A helical surface that mixes nonpolar side chains with charged ones sets a binder two jobs: to cover the greasy parts, and to leave the charges with either water or a partner. Here a nanobody faces such a site on a DUF2383 domain-containing protein from Rhodobacterales.

Target sequence: MSQRLNNLNTIVAVLKSGAEFYRKASRATGKTELESLFIEHAELREKVAVELSELIDEAGHEPAEASTVEQGRAHLTRIGTIFNDRDDTLVSGLEEHEDRTLAAFREAIQHRDNERDKPMLESYMQMFQHSHDKMRALKQAA

Starting nanobody: QVQLQESGGGLVQAGGSLRLSCAASGNISSNGYMGWYRQAPGKEREFVAAIGVGDYTYYADSVKGRFTISRDNAKNTVYLQMNSLKPEDTAVYYCASRGTRYWGQGTQVTVSS

Computed backbone of the complex, before any changes:
């Protein structure tokens, strides 16, 4: 099994779980501005996950489903909203998920098997870095 | 299947400008990523610029500030505006989609000093 496609599938898995997390957070927040931001972030992740999944499928490999590890972390974040400030807890958990999303991109970008993917992955990593900076700013303002 | 057709290449003096077009057809509407690459004689094909989901753009350091990528989604066409051209920009320019799965035929850009 190609390490190139495995690295791309790691990205797909975190993007799918991230989109799920953002959509659940958009329904949980009490603030309209956060709801809109979370939906926007979910949509970007869904679109990139679809694009990468189609590339993986065309190469004859099965695209990944959402990361079960990240689904577990998102579930623990939601439990945390019972005991702590809801929006602060959601924003903190989302920011941490974005750190791991960026790490998955960096891993693939640095891998020699992904040399042909590097321009595309760097483009998307820059886009998700912007998303991460927004979440970090919200976390710090709370 | 995706078909890519480049156009707009030609001969231009250093300091001049050219605009390349890449028209895409086939099963392309869901991808979002399209890139420009170039290959000078005796060199490997290298990345130039890309536009992706959300119309985010990325540029190789050697062309940043001089080249601008844009897209007309209604026409499924990506453009590369090349300003302040240098002899070092001389190459065959290719567009690619779905990462580098599909390639156009290339269009020659020649920059004379």
């Amino acid at each position: 099994m190609s390490q190139r496609l495995n690295n791309l599938n790691t990205i797909v898995a975190v993007l799918k779980s991230g989109a799920e997390f953002y959509r659940k957070a958009s329904r949980a927040t009490g603030k309209t501005e956060l709801e809109s931001l979370f939906i926007e972030h979910a949509e970007l992740r869904e679109k990139v996950a679809v694009e990468l999944s189609e590339l993986i499928d065309e190469a004859g490999h099965e695209p990944a489903e959402a990361s079960t590890v990240e689904q577990g972390r998102a579930h623990l974040t939601r439990i945390g909203t019972i005991f702590n400030d809801r929006d602060d807890t959601l924003v903190s958990g989302l920011e941490e998920h974005e750190d791991r999303t960026l790490a998955a991109f960096r891993e693939a970008i640095q891998h020699r098997d992904n040399e042909r993917d590097k321009p595309m992955l760097e483009s998307y990593m820059q886009m998700f870095q912007h998303s991460h900076d927004k979440m970090r700013a919200l976390k710090q303002a709370a | 299947q995706v078909q890519l057709q480049e156009s707009g290449g030609g001969l231009v003096q250093a300091g001049g400008s050219l605009r390349l077009s890449c028209a895409a057809s086939g099963n392309i509407s869901s991808n979002g990523y399209m890139g420009w690459y170039r290959q000078a004689p005796g060199k490997e094909r290298e990345f130039v610029a890309a536009i992706g989901v959300g119309d985010y753009t990325y540029y190789a350091d050697s062309v940043k500030g001089r080249f601008t990528i844009s897209r007309d989604n209604a026409k499924n066409t990506v453009y590369l505006q090349m300003n302040s051209l240098k002899p070092e920009d001389t190459a065959v320019y290719y567009c690619a989609s779905r990462g580098t799965r599909y390639w156009g035929q290339g269009t020659q850009v020649t920059v004379s000093s």

Every structure below, and every gain, loss or lack of change, is a computed estimate rather than a measurement. Residues are numbered sequentially along each chain, not by an antibody scheme.

At the start, the binder's Tyr33, Val53 and Tyr56 cover a largely nonpolar patch that includes target Val48, Pro119, Met120, Tyr124 and Met127. The binder's Arg98 and Arg101 form salt bridges with target Glu58. Each variant is built on the running best, initially this design.

We begin with Tyr102Lys in CDR3, and the prediction is much weaker binding. The tyrosine only grazes target Glu58, yet with lysine the nanobody has no reliable placement. A positive charge near a glutamate looks attractive, and the contacts do not explain the loss.

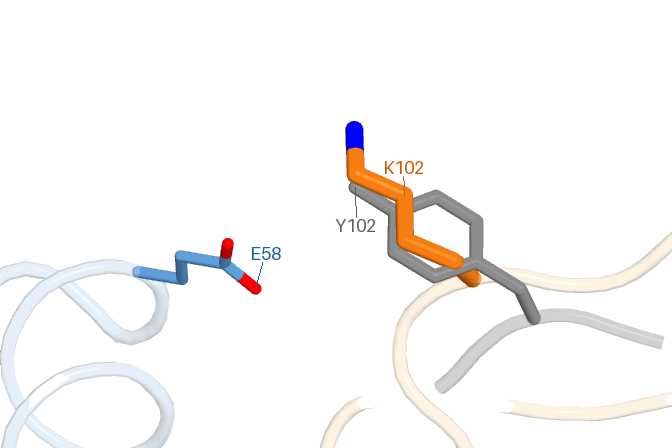
Tyr102Lys beside target Glu58, with the old side chain gray, the new one orange and the target residue blue. These views use one predicted model apiece and draw its polar contacts as dashes; some don't hold up in repeat predictions, and the text doesn't count them.

Versus the running best, Gly52Leu+Val53Gln in CDR2 is predicted to bind far worse. Gly52 lightly touches target Tyr124, while Val53 rests against Lys47, Val48 and Tyr124. No convincing complex remains, perhaps because leucine crowds the site or because polar glutamine suits it poorly.

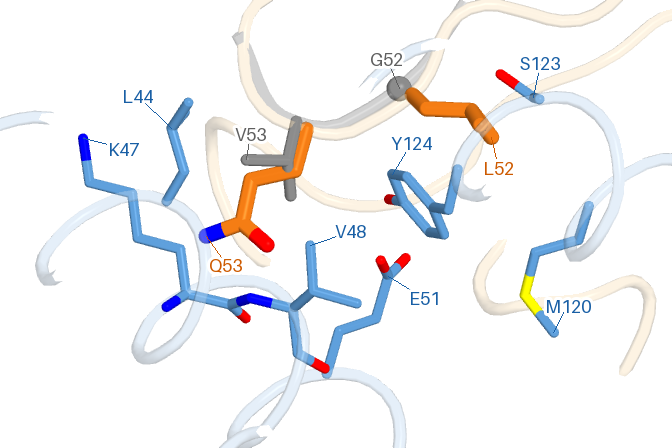
Gly52Leu+Val53Gln overlaid on the earlier pose, near target Lys47, Val48 and Tyr124.

With Gly32Ala+Tyr33Arg in CDR1, the modelled interaction is severely undermined. Gly32 skims target Glu51 and Tyr124, and Tyr33 covers Pro119, Met120 and Tyr124. The variant cannot be placed with confidence. Putting a charge on that nonpolar patch is a plausible cause, though the added methyl may also matter.

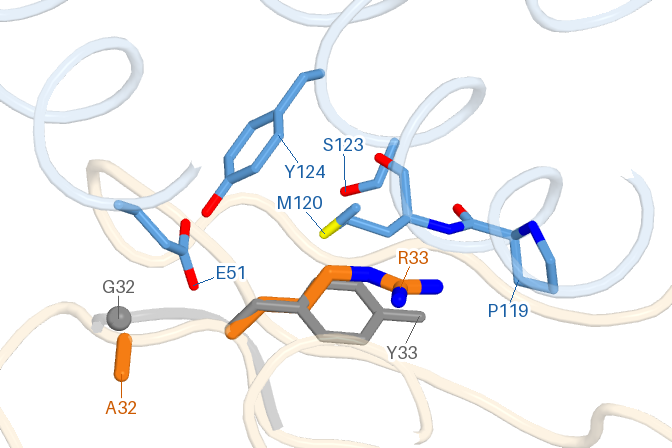
Gly32Ala+Tyr33Arg overlaid on the earlier pose, near target Glu51, Pro119, Met120 and Tyr124.

For Tyr33Asn+Tyr58Phe, the prediction is a large drop in binding, with no dependable pose. Asparagine is probably too short and polar to stand in for the Tyr33 ring. Phenylalanine in CDR2 also lacks the hydroxyl with which Tyr58 hydrogen-bonds to target Glu122, so either replacement could contribute.

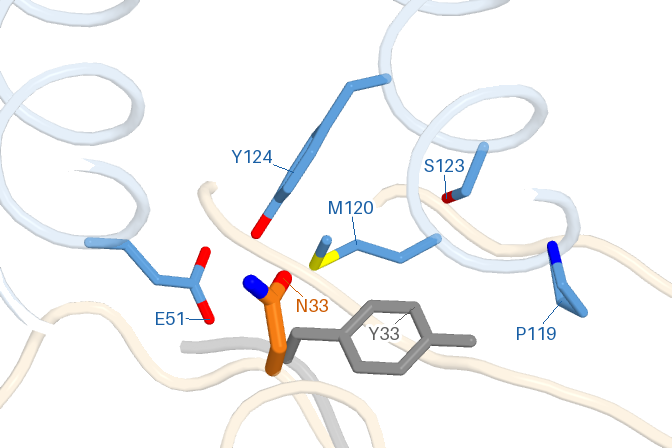
Tyr33Asn overlaid on the earlier pose, near target Pro119, Met120 and Tyr124.

Against the running best, Tyr56Ser+Arg98Phe is expected to bind much less well. Tyr56 lies on target Met127, and Arg98 pairs with target Glu58. Serine offers little nonpolar surface and phenylalanine has no charge, and either may explain why the binding geometry becomes uncertain.

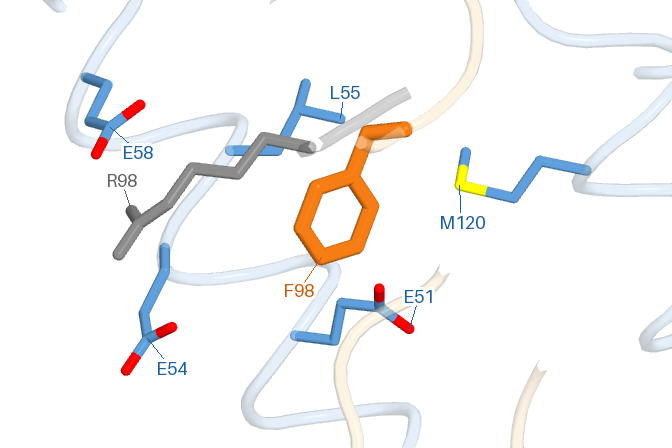
Arg98Phe overlaid on the earlier pose, near target Glu54, Leu55 and Glu58.

Under Val53Ile+Gly99Phe, the computed interaction is about as strong as before. Isoleucine keeps valine's contacts. In CDR3, Gly99 scarcely reaches target Met120, whereas phenylalanine lies against Glu51, Leu52, Leu55 and Met120. Target Pro119 meanwhile loses binder Tyr33 and gains Tyr58. The added contact brings no clear benefit, so the starting design remains the running best.

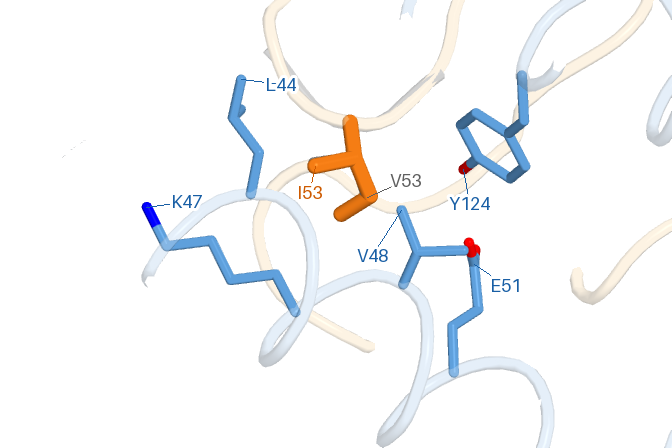
Val53Ile among target Lys47, Val48 and Tyr124.

Next is Arg98Ile, predicted to reduce binding sharply. Isoleucine cannot reproduce arginine's salt bridge to target Glu58, and no trustworthy pose emerges. Because this replacement stands alone, it suggests that arginine's charge or reach matters here.

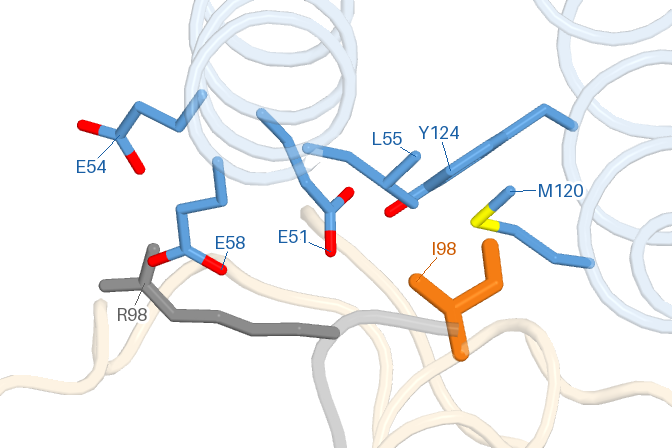
Arg98Ile overlaid on the earlier pose, near target Glu54, Leu55 and Glu58.

Compared with the running best, Asn31Leu+Val53Ile is predicted to bind better, and both replacements are carried forward. Asn31 in CDR1 has no steady contact, while leucine just reaches target Glu51. Ile53 keeps valine's packing and extends it to target Met127, but loses the backbone hydrogen bond to Tyr124.

Nearby, binder Gly32 and Tyr33 gain backbone hydrogen bonds to target Glu51 and Tyr124, respectively. Binder Tyr56 meets target His130, and Tyr58 leaves target Gln126. The loops may be settling more snugly, but neither replacement can take the credit alone.

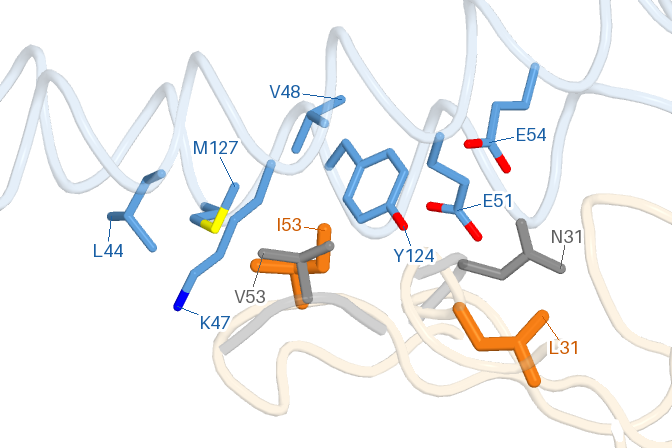
Asn31Leu+Val53Ile with target Lys47, Val48, Glu51, Tyr124 and Met127.

Through Gly99Ala, the modelled interaction is reinforced, and alanine is kept. Glycine brushes target Leu55 and Met120, and alanine adds light touches on Arg4, Arg116 and Asp117. Binder Ala50 now meets target Pro119, while Arg101 leans on target Glu58 and hydrogen-bonds to its backbone. The methyl may fill a small gap or steady CDR3.

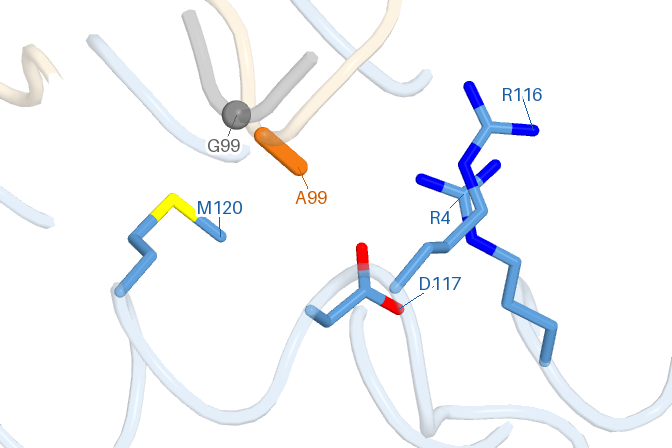
Gly99Ala near target Arg4, Arg116, Asp117 and Met120.

Turning to Arg98Pro, we find a large predicted loss of binding. Arginine lies along target Leu55 and pairs with Glu58, whereas the proline variant has no well-defined position on the target. Proline removes the charge and restricts the backbone, and both effects could hurt.

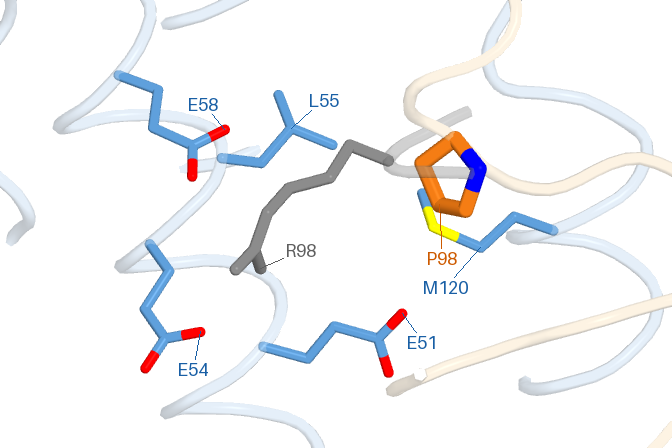
Arg98Pro near target Glu54, Leu55 and Glu58.

Relative to the running best, Tyr58Glu+Thr100Gly is computed to bind worse. Tyr58 rests on target Pro119 and Glu122, but glutamate only skims Pro119 and Ser123. Binder position 100 grazes target Arg116 either way. Despite gains elsewhere, binder Phe47 and Ala50 leave Pro119, and Gly32 loses its hydrogen bond. Repulsion from target Glu122 or a looser CDR3 could be responsible.

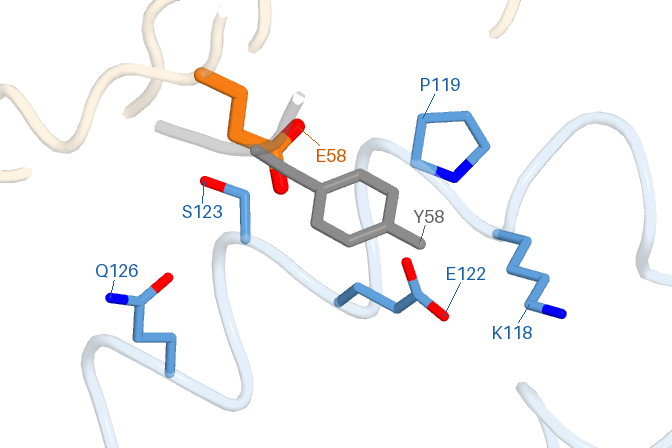
Tyr58Glu near target Pro119, Glu122 and Ser123.

With Gly52Tyr+Ile53Val, the predicted interaction is greatly weakened, and no credible pose is found. Ile53 reaches target Met127, which valine does not in the starting design. Still, valine is tolerated there, so suspicion falls on the bulky ring placed where Gly52 sits close to target Ser123 and Tyr124.

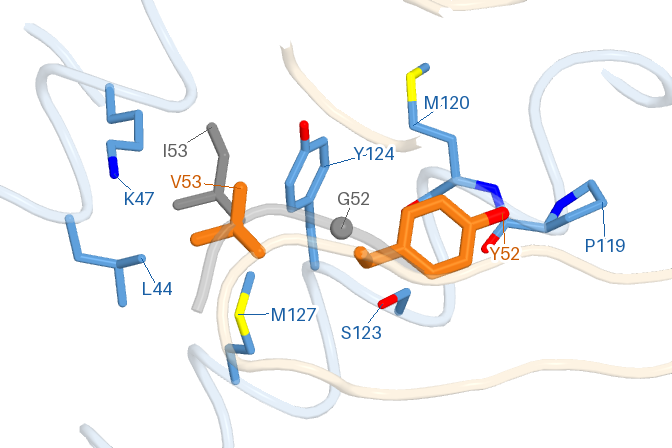
Gly52Tyr+Ile53Val near target Lys47, Ser123, Tyr124 and Met127.

Now consider Tyr58Val: the prediction is enhanced binding, and the variant becomes the running best. Tyrosine contacts target Pro119 and Glu122, while valine sits against Glu122 and Ser123. Binder Ala50 and Tyr56 lose target Pro119 and His130, respectively. A compact, uncharged side chain may fit this helix better, although the contacts alone do not explain the gain.

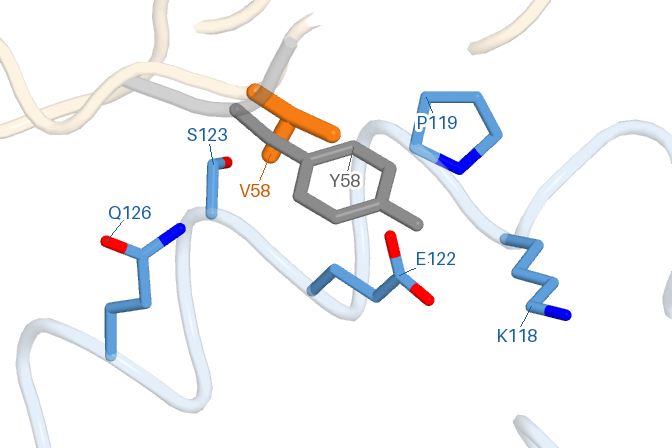
Tyr58Val near target Pro119, Glu122 and Ser123.

Versus the running best, Gly32Val+Arg98Ser is expected to bind far worse. Val32 keeps glycine's backbone hydrogen bond to target Glu51 and adds packing against Lys47, Val48, Glu51, Tyr124 and Met127. Arg98, by now paired with target Glu54 and Glu58, gives way to a serine that hardly reaches Glu51 and Glu54. The pose shifts. The lost salt bridges are a likely cause, though valine may also displace the nanobody.

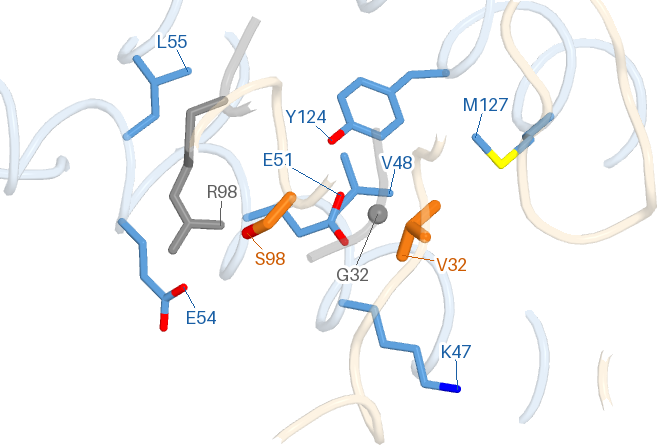
Gly32Val+Arg98Ser near target Val48, Glu51, Glu54 and Tyr124.

Due to Gly52Leu, the computed interaction is badly undermined. Where glycine brushes target Ser123 and Tyr124, leucine presses on both and on Met127. Its neighbours rearrange: Ile53 regains a backbone hydrogen bond to target Tyr124 but leaves Met127, Tyr33 loses its own bond to Tyr124, and binder Tyr37 replaces Phe47 on target Pro119. Bulk here seems to disturb the surrounding fit, consistent with both earlier variants at this position.

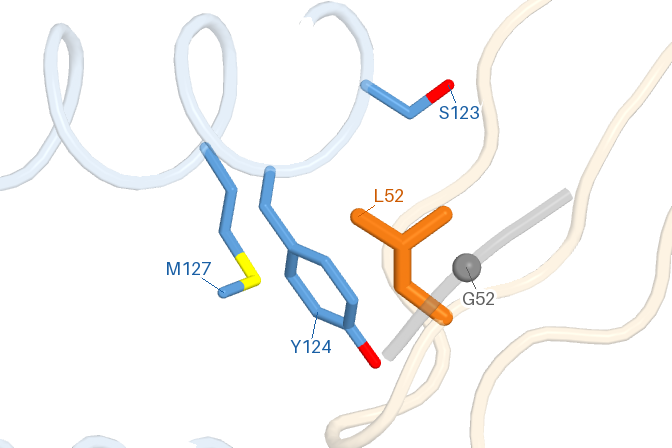
Gly52Leu against target Ser123, Tyr124 and Met127.

The best design overall is Asn31Leu+Val53Ile+Tyr58Val+Gly99Ala. It is predicted to bind far better than the start, with a confidently modelled interface.

Final sequence: QVQLQESGGGLVQAGGSLRLSCAASGNISSLGYMGWYRQAPGKEREFVAAIGIGDYTVYADSVKGRFTISRDNAKNTVYLQMNSLKPEDTAVYYCASRATRYWGQGTQVTVSS

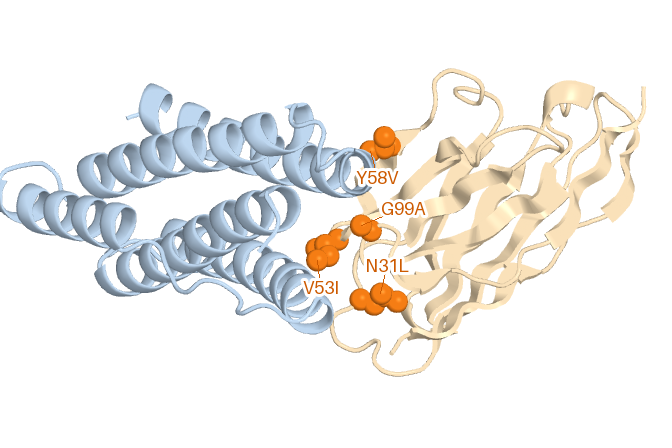
The final complex, with the target pale blue, the binder pale orange and the side chains that differ from the start as orange spheres.

The predictions favor a binder that covers this target's nonpolar patch and meets its acidic edge with positive charge. Binder Tyr33 and Phe47 supply aromatic rings around target Pro119, Ile53 supplies a branched hydrocarbon against Lys47, Val48, Tyr124 and Met127, and Tyr56 covers Ser123, Gln126 and Met127. The CDR1 backbone hydrogen-bonds to target Glu51 and Tyr124. At the edge, binder Arg98 pairs with target Glu54 and Glu58, and Arg101 and Tyr102 also engage that same Glu58.

Around these binder positions, the predictions favor modest side chains: glycine at 52, valine at 58 and alanine at 99. Leucine at 31 is supported only together with isoleucine at 53. They disfavor bulk at 52, loss of Arg98 and lysine at 102. Less certainly, since the evidence comes from paired replacements, they also disfavor losing the ring at 33, enlarging Gly32 or placing an acid at 58.